# Refining a minibinder against a nucleotidyltransferase domain

The target was a polymerase beta nucleotidyltransferase domain-containing protein from Desulfosarcina: MTDLQEKIGSYFKSREEVVAIYLYGSHASGKERHYSDVDVGIVLRHRFLQQAFELQSQYMTGLGRLLRKEVHTVVLNTAGELLLKQVFSKGIVICINDEDAFRRFRMNRYAMISDFGYYLKMTQSGFRRKIIEEGHHG

The starting binder had 80 residues: MKELRKALFKLLDDLLEDLDNSPYADYVKEYKKEMKKIIRAFLKKEESWEDKDWIANMMSEAITEAVKEFKEIIEEAKNN

This is the structural model for those sequences.
């Protein structure tokens, strides 16, 4: 674990609102230059999502001072599909404050990205209609 | 992802085996076709997933629950 990763981890360790932290982008892939921004993804506990904008700003400022670098923060709970794919496939998990909440977050985001659960539900509804409502009038 | 796809198709086929020769066989055949289409499309789209074991477990559980619901639909139809 690099000095950068250790500093980020210590910054977020044991914070009530933080479930987990990713490092992504050039610093995660090892392609960083000394002027590269630090890209940090934050998984928040559900009850703190209303504070996400304020927390992102606080983290950006606090980490920027600590690392003496430009830091970009994003709350992953509401991130779009393309960013989530990048973070999950190429990001590095730096900090896990709640293992169970993190596992549930990953399950929900995988399902959302994939649409798998959604299409299964649509299929079930279609076959219920076909078999019960159209095939067997009772 | 090719190995996972084959395993999930086998899971689906095995879960529905008891209905293959039932009066609902045509519906079962169509259901398998649609489910395999969804499985194939999802796995093709998500080749770069970080945790393949987690994906395999998630998909296996979702398919199992979907088939359970499908079988309940068949049982409901029998009682009408």
């Amino acid at each position: 674990m690099t000095d950068l990763q250790e500093k980020i981890g210590s910054y977020f360790k044991s914070r009530e609102e933080v479930v987990a932290i990713y490092l992504y982008g050039s610093h995660a892939s090892g392609k960083e230059r000394h002027y590269s921004d630090v890209d940090v993804g934050i998984v928040l506990r559900h009850r703190f999502l209303q504070q996400a904008f304020e927390l992102q700003s606080q983290y950006m400022t606090g980490l920027g001072r600590l690392l003496r670098k430009e830091v970009h923060t994003v709350v992953l709970n509401t991130a779009g599909e393309l960013l989530l794919k990048q973070v999950f496939s190429k990001g590095i998990v730096i900090c896990i404050n709640d293992e169970d909440a993190f596992r549930r977050f990953r399950m929900n985001r995988y399902a959302m990205i994939s649409d798998f659960g959604y299409y299964l539900k649509m299929t079930q509804s279609g076959f219920r209609r076909k078999i019960i409502e159209e095939g067997h009038h009772g | 992802m090719k190995e996972l796809r084959k395993a999930l198709f086998k899971l689906l086929d095995d879960l529905l085996e008891d209905l293959d020769n039932s009066p609902y066989a045509d519906y079962v055949k169509e259901y398998k076709k649609e489910m395999k289409k969804i499985i194939r499309a999802f796995l093709k789209k998500e080749e770069s997933w970080e945790d393949k074991d987690w994906i395999a477990n998630m998909m296996s559980e979702a398919i199992t629950e979907a088939v359970k619901e499908f079988k309940e639909i068949i049982e409901e139809a029998k009682n009408n």

The site lay along the target's C-terminal helical region. Helices 2 and 3 of the binder covered target F116, Y119, L120, F127 and I131, with salt bridges toward either end. Every structure and binding outcome described here was computed, not measured.

Each variant was made from the best design so far, called the template, and compared with it. Replacements always refer to the binder.

## 1. E34→V/A66→Q

Binder E34, in helix 2, rested on target F127, while A66, in helix 3, made a backbone hydrogen bond to target Q124. With both replacements applied, predicted binding stayed about level, and the template was kept. The variant could not be placed reliably on the target, leaving its contacts unknown.

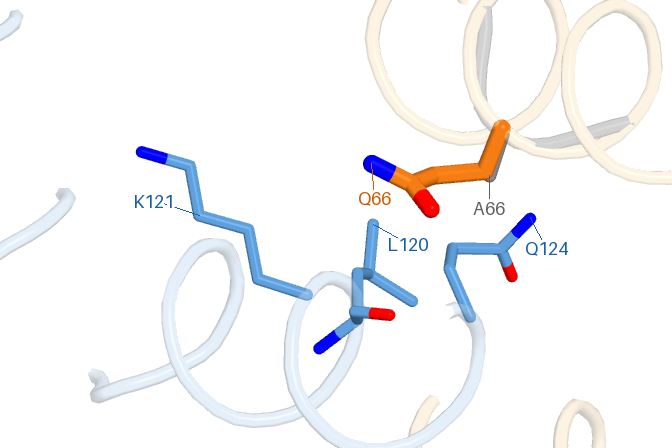
A66→Q near target L120, K121 and Q124, overlaid on the template's pose, with the old side chain gray, the new one orange and target residues blue. In every panel, a dashed line is a polar contact in that particular model; a bond that most other predictions lack is treated as absent in the text.

## 2. W54→I/F70→R

In helix 3, binder W54 grazed target Y110, and F70 lay against target F127 and I131. Per the model, binding moved downward from the template, and no dependable pose emerged. A charged arginine may have suited that hydrophobic patch poorly, although its effect was not separated from that of W54→I.

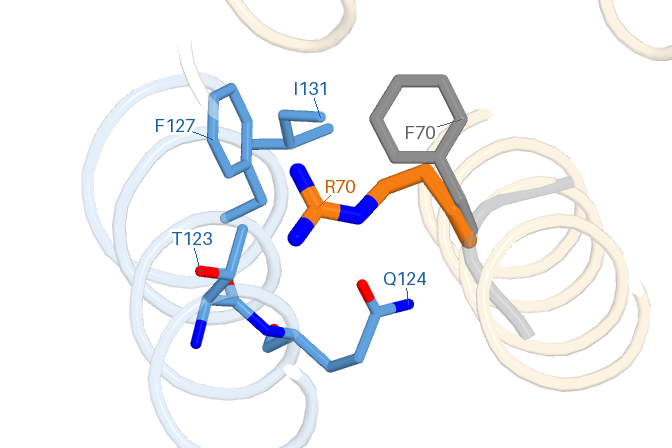
F70→R near target Q124, F127 and I131, overlaid on the template's pose.

## 3. F42→W/F70→Y

Binder F42, in helix 2, contacted target F116, and F70 contacted target F127 and I131. The predicted consequence of this pair was weaker binding, again with an uncertain pose. Both replacements enlarged an aromatic side chain and added a polar group, which either site might have accommodated badly.

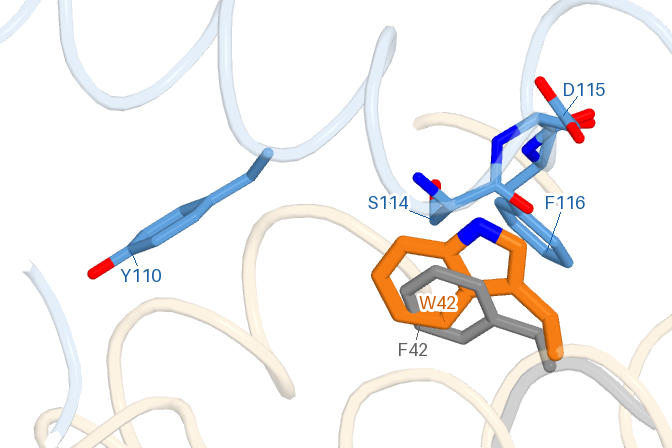
F42→W near target Y110, D115 and F116, overlaid on the template's pose.

## 4. Y27→E/E50→L

Binder Y27, in helix 2, lay on target K130 and I131; E50, in the loop before helix 3, had no stable partner. With these replacements, computed binding stayed flat, and neither was retained. Binder E27 still reached target I131, L50 brushed target S89, and W49 gained contact with target K85. The tyrosine ring therefore seemed dispensable, unless the new contacts offset its loss.

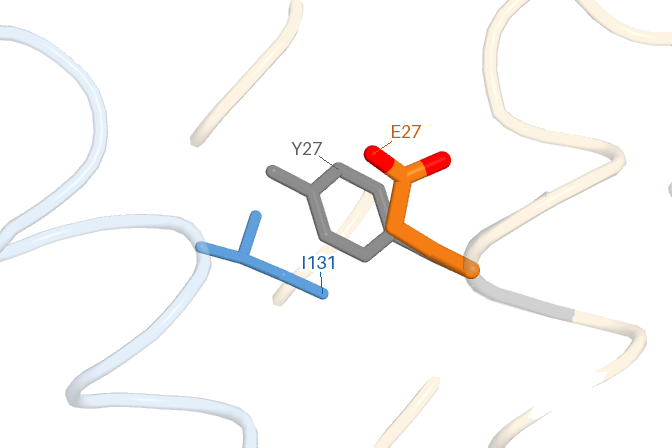
Y27→E beside target I131.

## 5. S48→G/W54→F

Binder S48, in the loop, made no lasting target contact, and W54 only skimmed target Y110. Modelled binding moved upward, and this variant became the template.

The binder shifted, seating F54 among target L84, R109, M112 and I113. Binder F42 gained target M112 and D115, and E46 gained M112, while I38 lost target L120 and I39 lost target F116. The smaller ring plausibly fitted a largely hydrophobic pocket that tryptophan had not occupied. G48 made no steady contact but may have helped the loop turn, so the credit could not be divided.

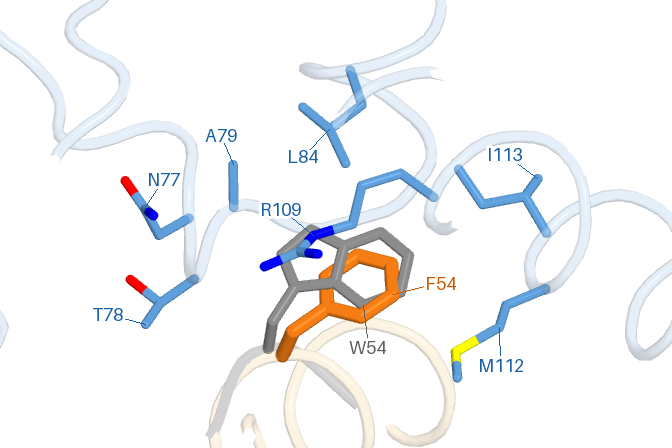
W54→F among target T78, L84, R109, M112 and I113.

## 6. D51→S

Binder D51, in the loop, formed a salt bridge with target R109. The predicted result of this replacement was essentially unchanged binding, so the template stood. In a shifted pose, S51 grazed target R106, and binder F42 exchanged target M112 and D115 for Y110 and S114. An alternative arrangement apparently made up for the missing salt bridge.

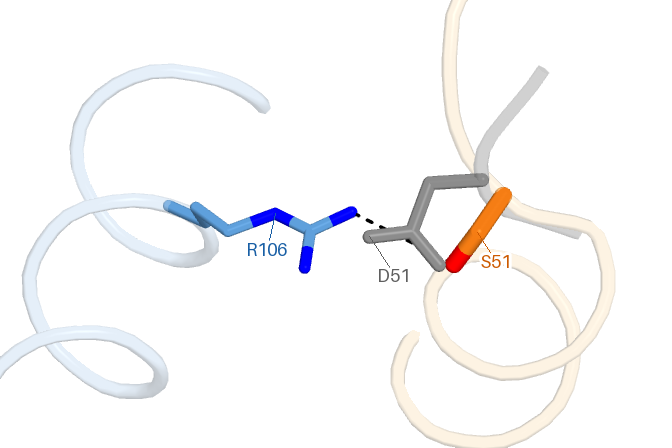
D51→S beside target R106.

## 7. D51→F

The same binder aspartate, paired with target R109, was replaced by an aromatic residue. With phenylalanine there, predicted binding went down, and the pose was unresolved. Since serine had also removed the charge without penalty, the ring's bulk or hydrophobicity was the likelier difficulty.

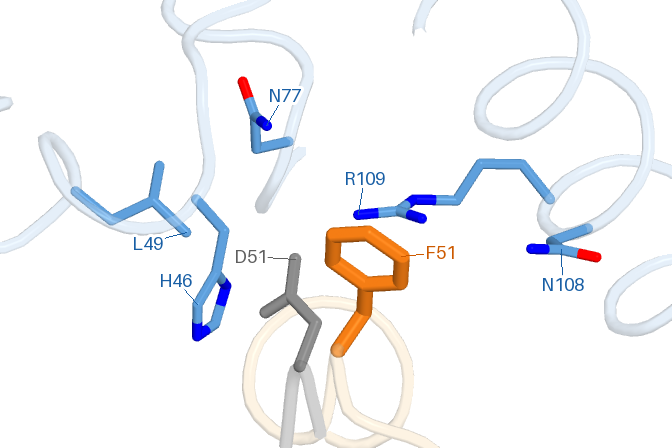
D51→F near target H46, N77 and R109, overlaid on the template's pose.

## 8. F54→R/I55→T

Binder F54 occupied the pocket of target L84, R109, M112 and I113, and neighboring I55 touched target M112. Per the model, binding moved neither up nor down, and the template was kept. The binder shifted so that R54 hydrogen-bonded to the backbone of target S89 and G91, W49 met target F88 and S89, and T55 had no steady partner. Polar contacts on another surface seemed to compensate for the vacated pocket.

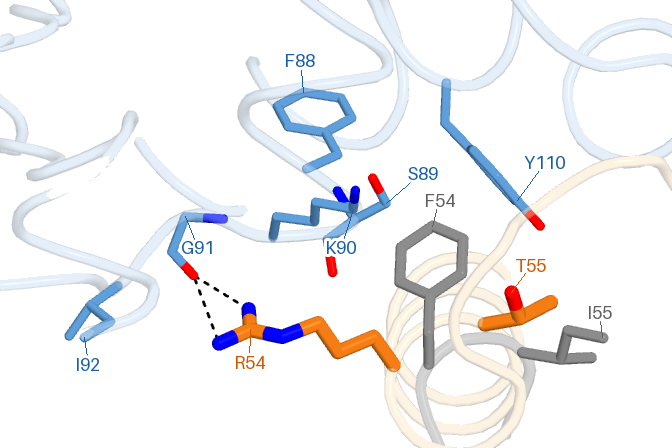
F54→R/I55→T near target F88, S89, K90 and G91.

## 9. E34→A/D51→N

Binder E34 lay against target F127, and D51 paired with target R109. The computed effect on binding was negligible, leaving the template in place. In a shifted pose, A34 only brushed target T123 and F127, while N51 touched target S89 and hydrogen-bonded to the backbone of target F88. Like serine, a small neutral polar residue appeared acceptable at position 51.

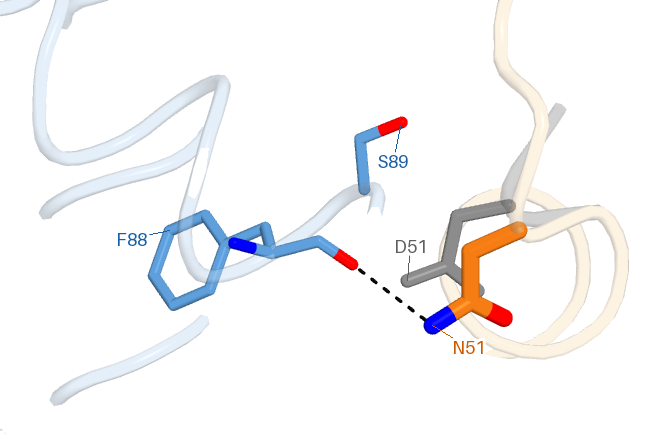
D51→N beside target F88 and S89.

## 10. D51→E/M58→K

Binder D51 bridged to target R109, and M58, in helix 3, lay across target M112, I113 and F116. With both replaced, predicted binding fell sharply, and no reliable pose was found. Lysine may have brought an unpaired charge onto a hydrophobic surface, though the longer acid at position 51 could also have contributed.

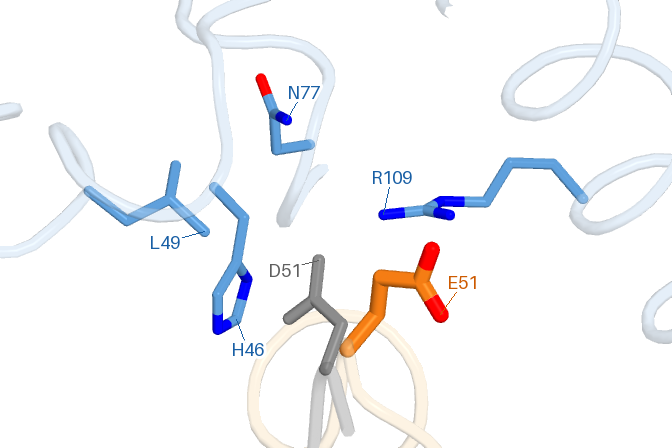
D51→E near target H46, N77 and R109, overlaid on the template's pose.

## 11. F54→L

Binder F54, nestled among target L84, R109, M112 and I113, was replaced alone. Modelled binding remained close to that of the template, which was retained. The pose shifted, taking L54 to target R106, M107 and Y110, while binder I38 regained target L120 and I39 regained target F116. As with arginine, leaving the pocket seemed to be offset by contacts elsewhere.

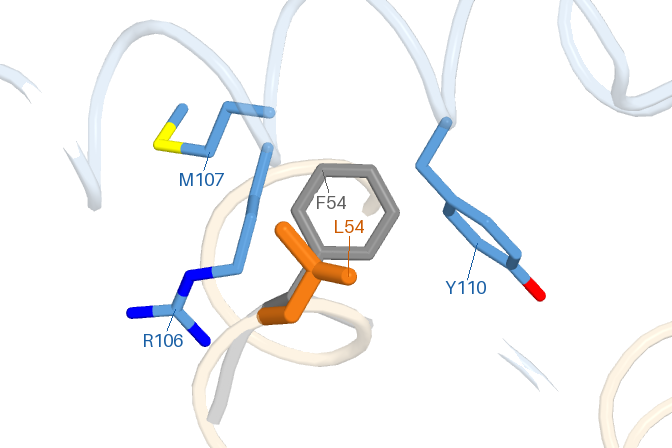
F54→L beside target R106, M107 and Y110.

## 12. E46→R

Binder E46, in helix 2, touched target M112 and sat near the like charge of target D115. The predicted consequence of reversing its charge was improved binding, and this variant became the template. Binder R46 kept the M112 contact and formed a salt bridge with target D115, while binder K45 lost its own bridge to that residue. Turning repulsion into attraction was the likely source of the gain.

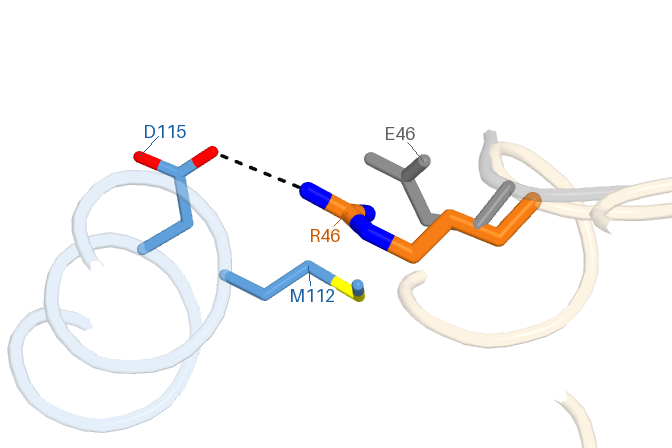
E46→R beside target M112 and D115.

## 13. F54→L/A77→G

Binder F54 still filled the pocket beside target L84 and I113; A77, late in helix 3, skimmed target I131, I132 and H137. With these replacements, computed binding dropped steeply. L54 again lay on target R106, M107 and Y110, G77 kept the same faint contacts, and binder D51 lost its bridge to target R109. Leucine had been tolerated earlier, so either glycine weakened the helix or leaving the pocket cost more with R46 present.

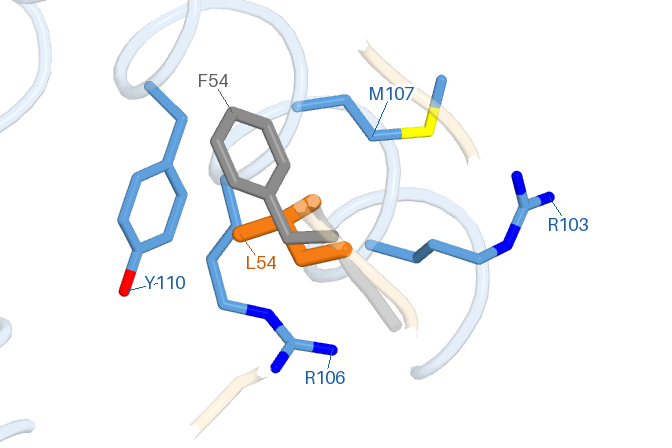
F54→L beside target R103, R106, M107 and Y110.

## 14. F54→M/A66→L

Binder F54 contacted target L84, R109, M112 and I113, and the backbone of A66 hydrogen-bonded to target Q124. Per the model, binding moved far downward, with no trustworthy pose. Flexible methionine may have held the pocket less well than a ring, but the leucine's share was unknown.

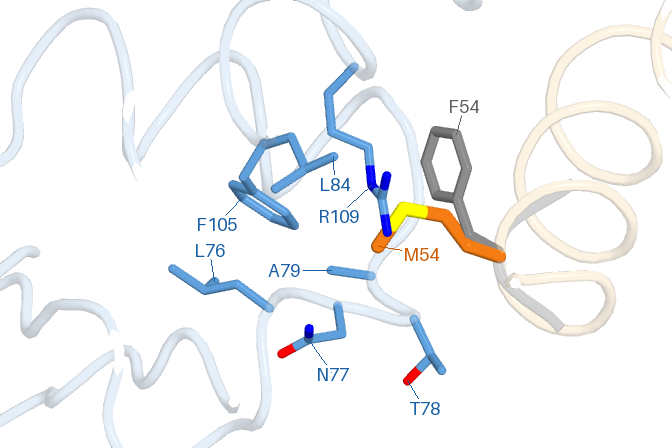
F54→M near target T78, L84 and R109, overlaid on the template's pose.

## 15. I38→Y/N57→H

Binder I38, in helix 2, rested on target F116 and Y119, and N57, in helix 3, hydrogen-bonded to the backbone of target T78. The predicted result was much weaker binding. Y38 touched target Y119 and T123 but not F116, and H57 had no stable partner. Binder F42, W49 and M58 all lost target M112, suggesting that the larger side chains, singly or together, loosened the central packing.

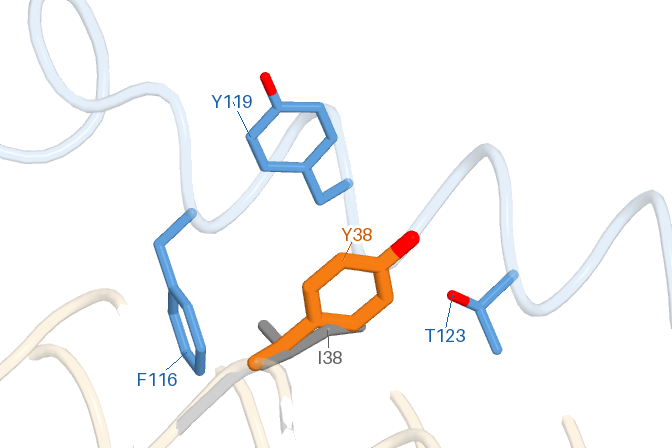
I38→Y beside target F116, Y119 and T123.

## 16. E30→A/R46→I

In helix 2, binder E30 touched target F127 and paired with target K130, while R46 touched target M112 and paired with target D115. With both charges removed, predicted binding went down markedly. The pose shifted, A30 retained only target F127, and I46 made no steady contact. The lost salt bridges, at opposite ends of the helix, were a plausible cause, though their separate costs were unknown.

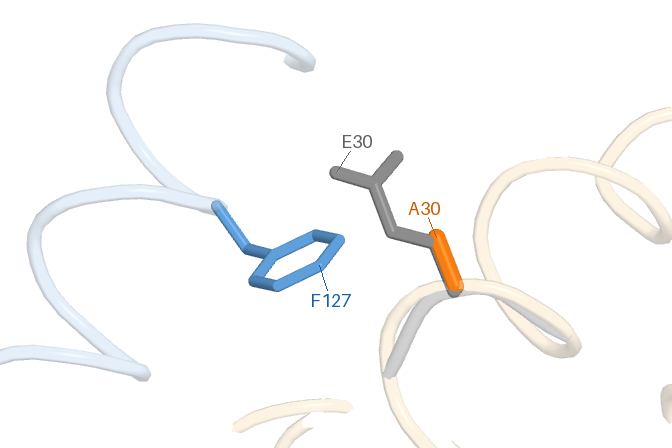
E30→A beside target F127.

## 17. W49→S/A62→G

Binder W49, in the loop, lay on target M112, and A62, in helix 3, lay on target F116. Modelled binding moved far upward, and this variant became the template.

S49 had no steady partner, and G62 only grazed target F116 and L120. Binder F42 also lost target M112, and I63 lost target F116, so these contact changes did not explain the gain. Removing bulk may have let helix 3 settle more comfortably, but neither replacement was tested alone.

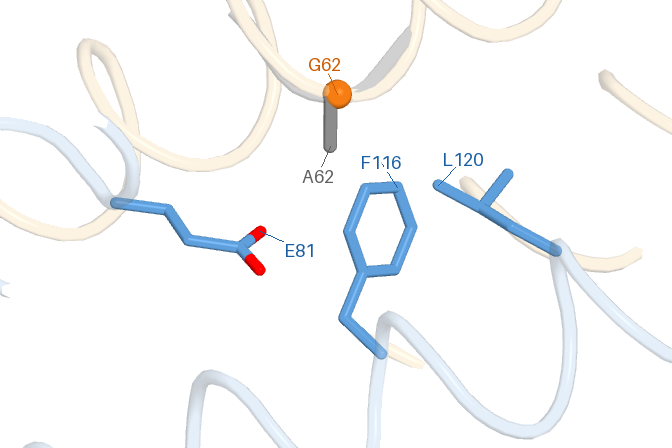
A62→G near target E81, F116 and L120.

## 18. F9→N

Binder F9, in helix 1, had no persistent contact with the target. The computed effect of replacing it was little change in binding, and the template stayed. N9 likewise found no target partner, as expected for a position away from the interface.

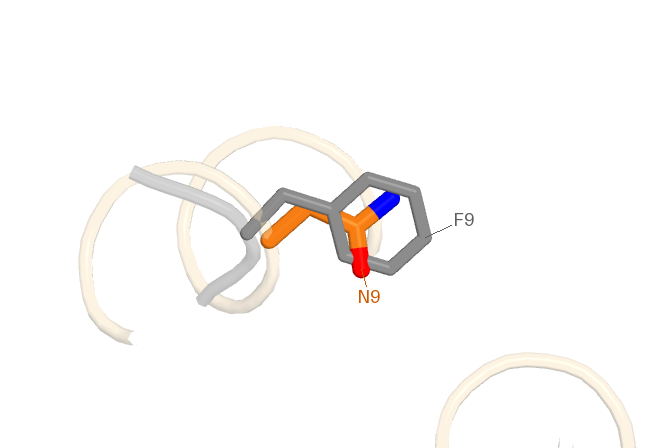
F9→N, with no target residue close enough to be drawn.

## 19. N57→F/N80→L

Binder N57 hydrogen-bonded to the backbone of target T78, and the terminal N80 brushed target I132. With both replaced, predicted binding fell substantially. L80 lay on target I132 and H136, but the pose shifted and F57 only skimmed target F88 and Y110. Binder D51 lost target R109 and M112, and F54 lost target L84. Together with variant 15, this suggested that the asparagine's hydrogen bond helped position helix 3, although both tests included another replacement.

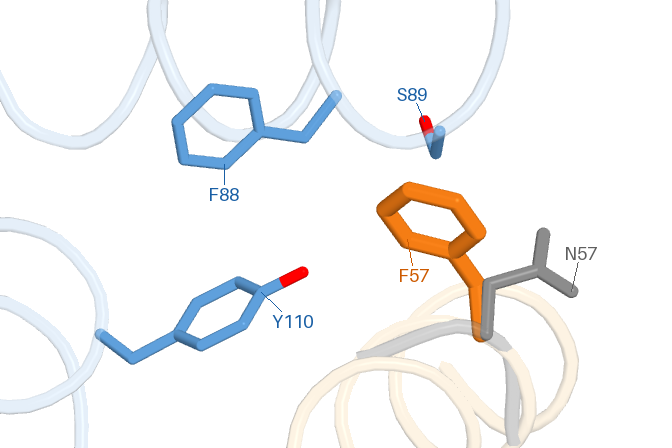
N57→F near target F88, S89 and Y110.

## The final design

Variant 17 was the best overall, carrying E46→R/S48→G/W49→S/W54→F/A62→G. It had a confidently modelled interface and was predicted to bind far better than the starting design.

Its sequence was: MKELRKALFKLLDDLLEDLDNSPYADYVKEYKKEMKKIIRAFLKKREGSEDKDFIANMMSEGITEAVKEFKEIIEEAKNN

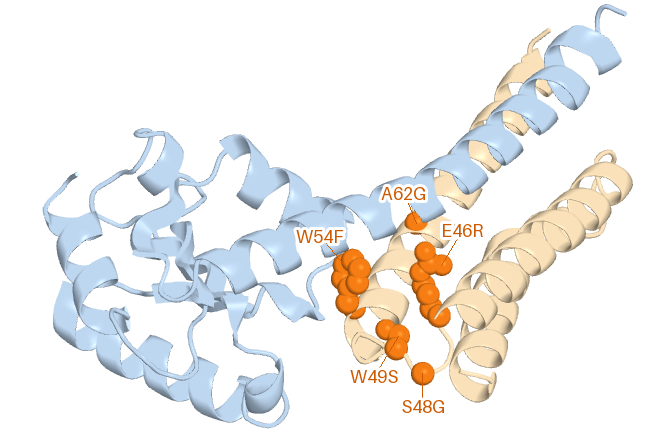
The final complex, with the target pale blue, the binder pale orange and the side chains that differ from the start as orange spheres.

## What the predictions favor

The predictions favor a hydrophobic center, with binder I38, F42, M58 and M59 around target F116. On one side, binder F54 fills the pocket of target L84, R109, M112 and I113, although other residues there scored comparably in shifted poses. On the other, binder Y31, F70 and I73 cover the stretch from target T123 to I132.

Around this center, they favor complementary polar groups. The clearest case is arginine at binder position 46, facing target D115. Binder E30, D51 and E76 pair with target K130, R109 and R128, though position 51 also accepts serine or asparagine. Binder N57 hydrogen-bonds to the backbone of target T78, and E61 to that of target E81 and L82. Small residues at binder positions 49 and 62 are favored as a pair.

The predictions argue against an acid facing target D115 and a bulky ring at binder position 51. Less certainly, because the replacements came in pairs, they discourage positive charges at binder positions 58 and 70, larger side chains at 38, 42 and 57, and removing the salt bridges of positions 30 and 46 together.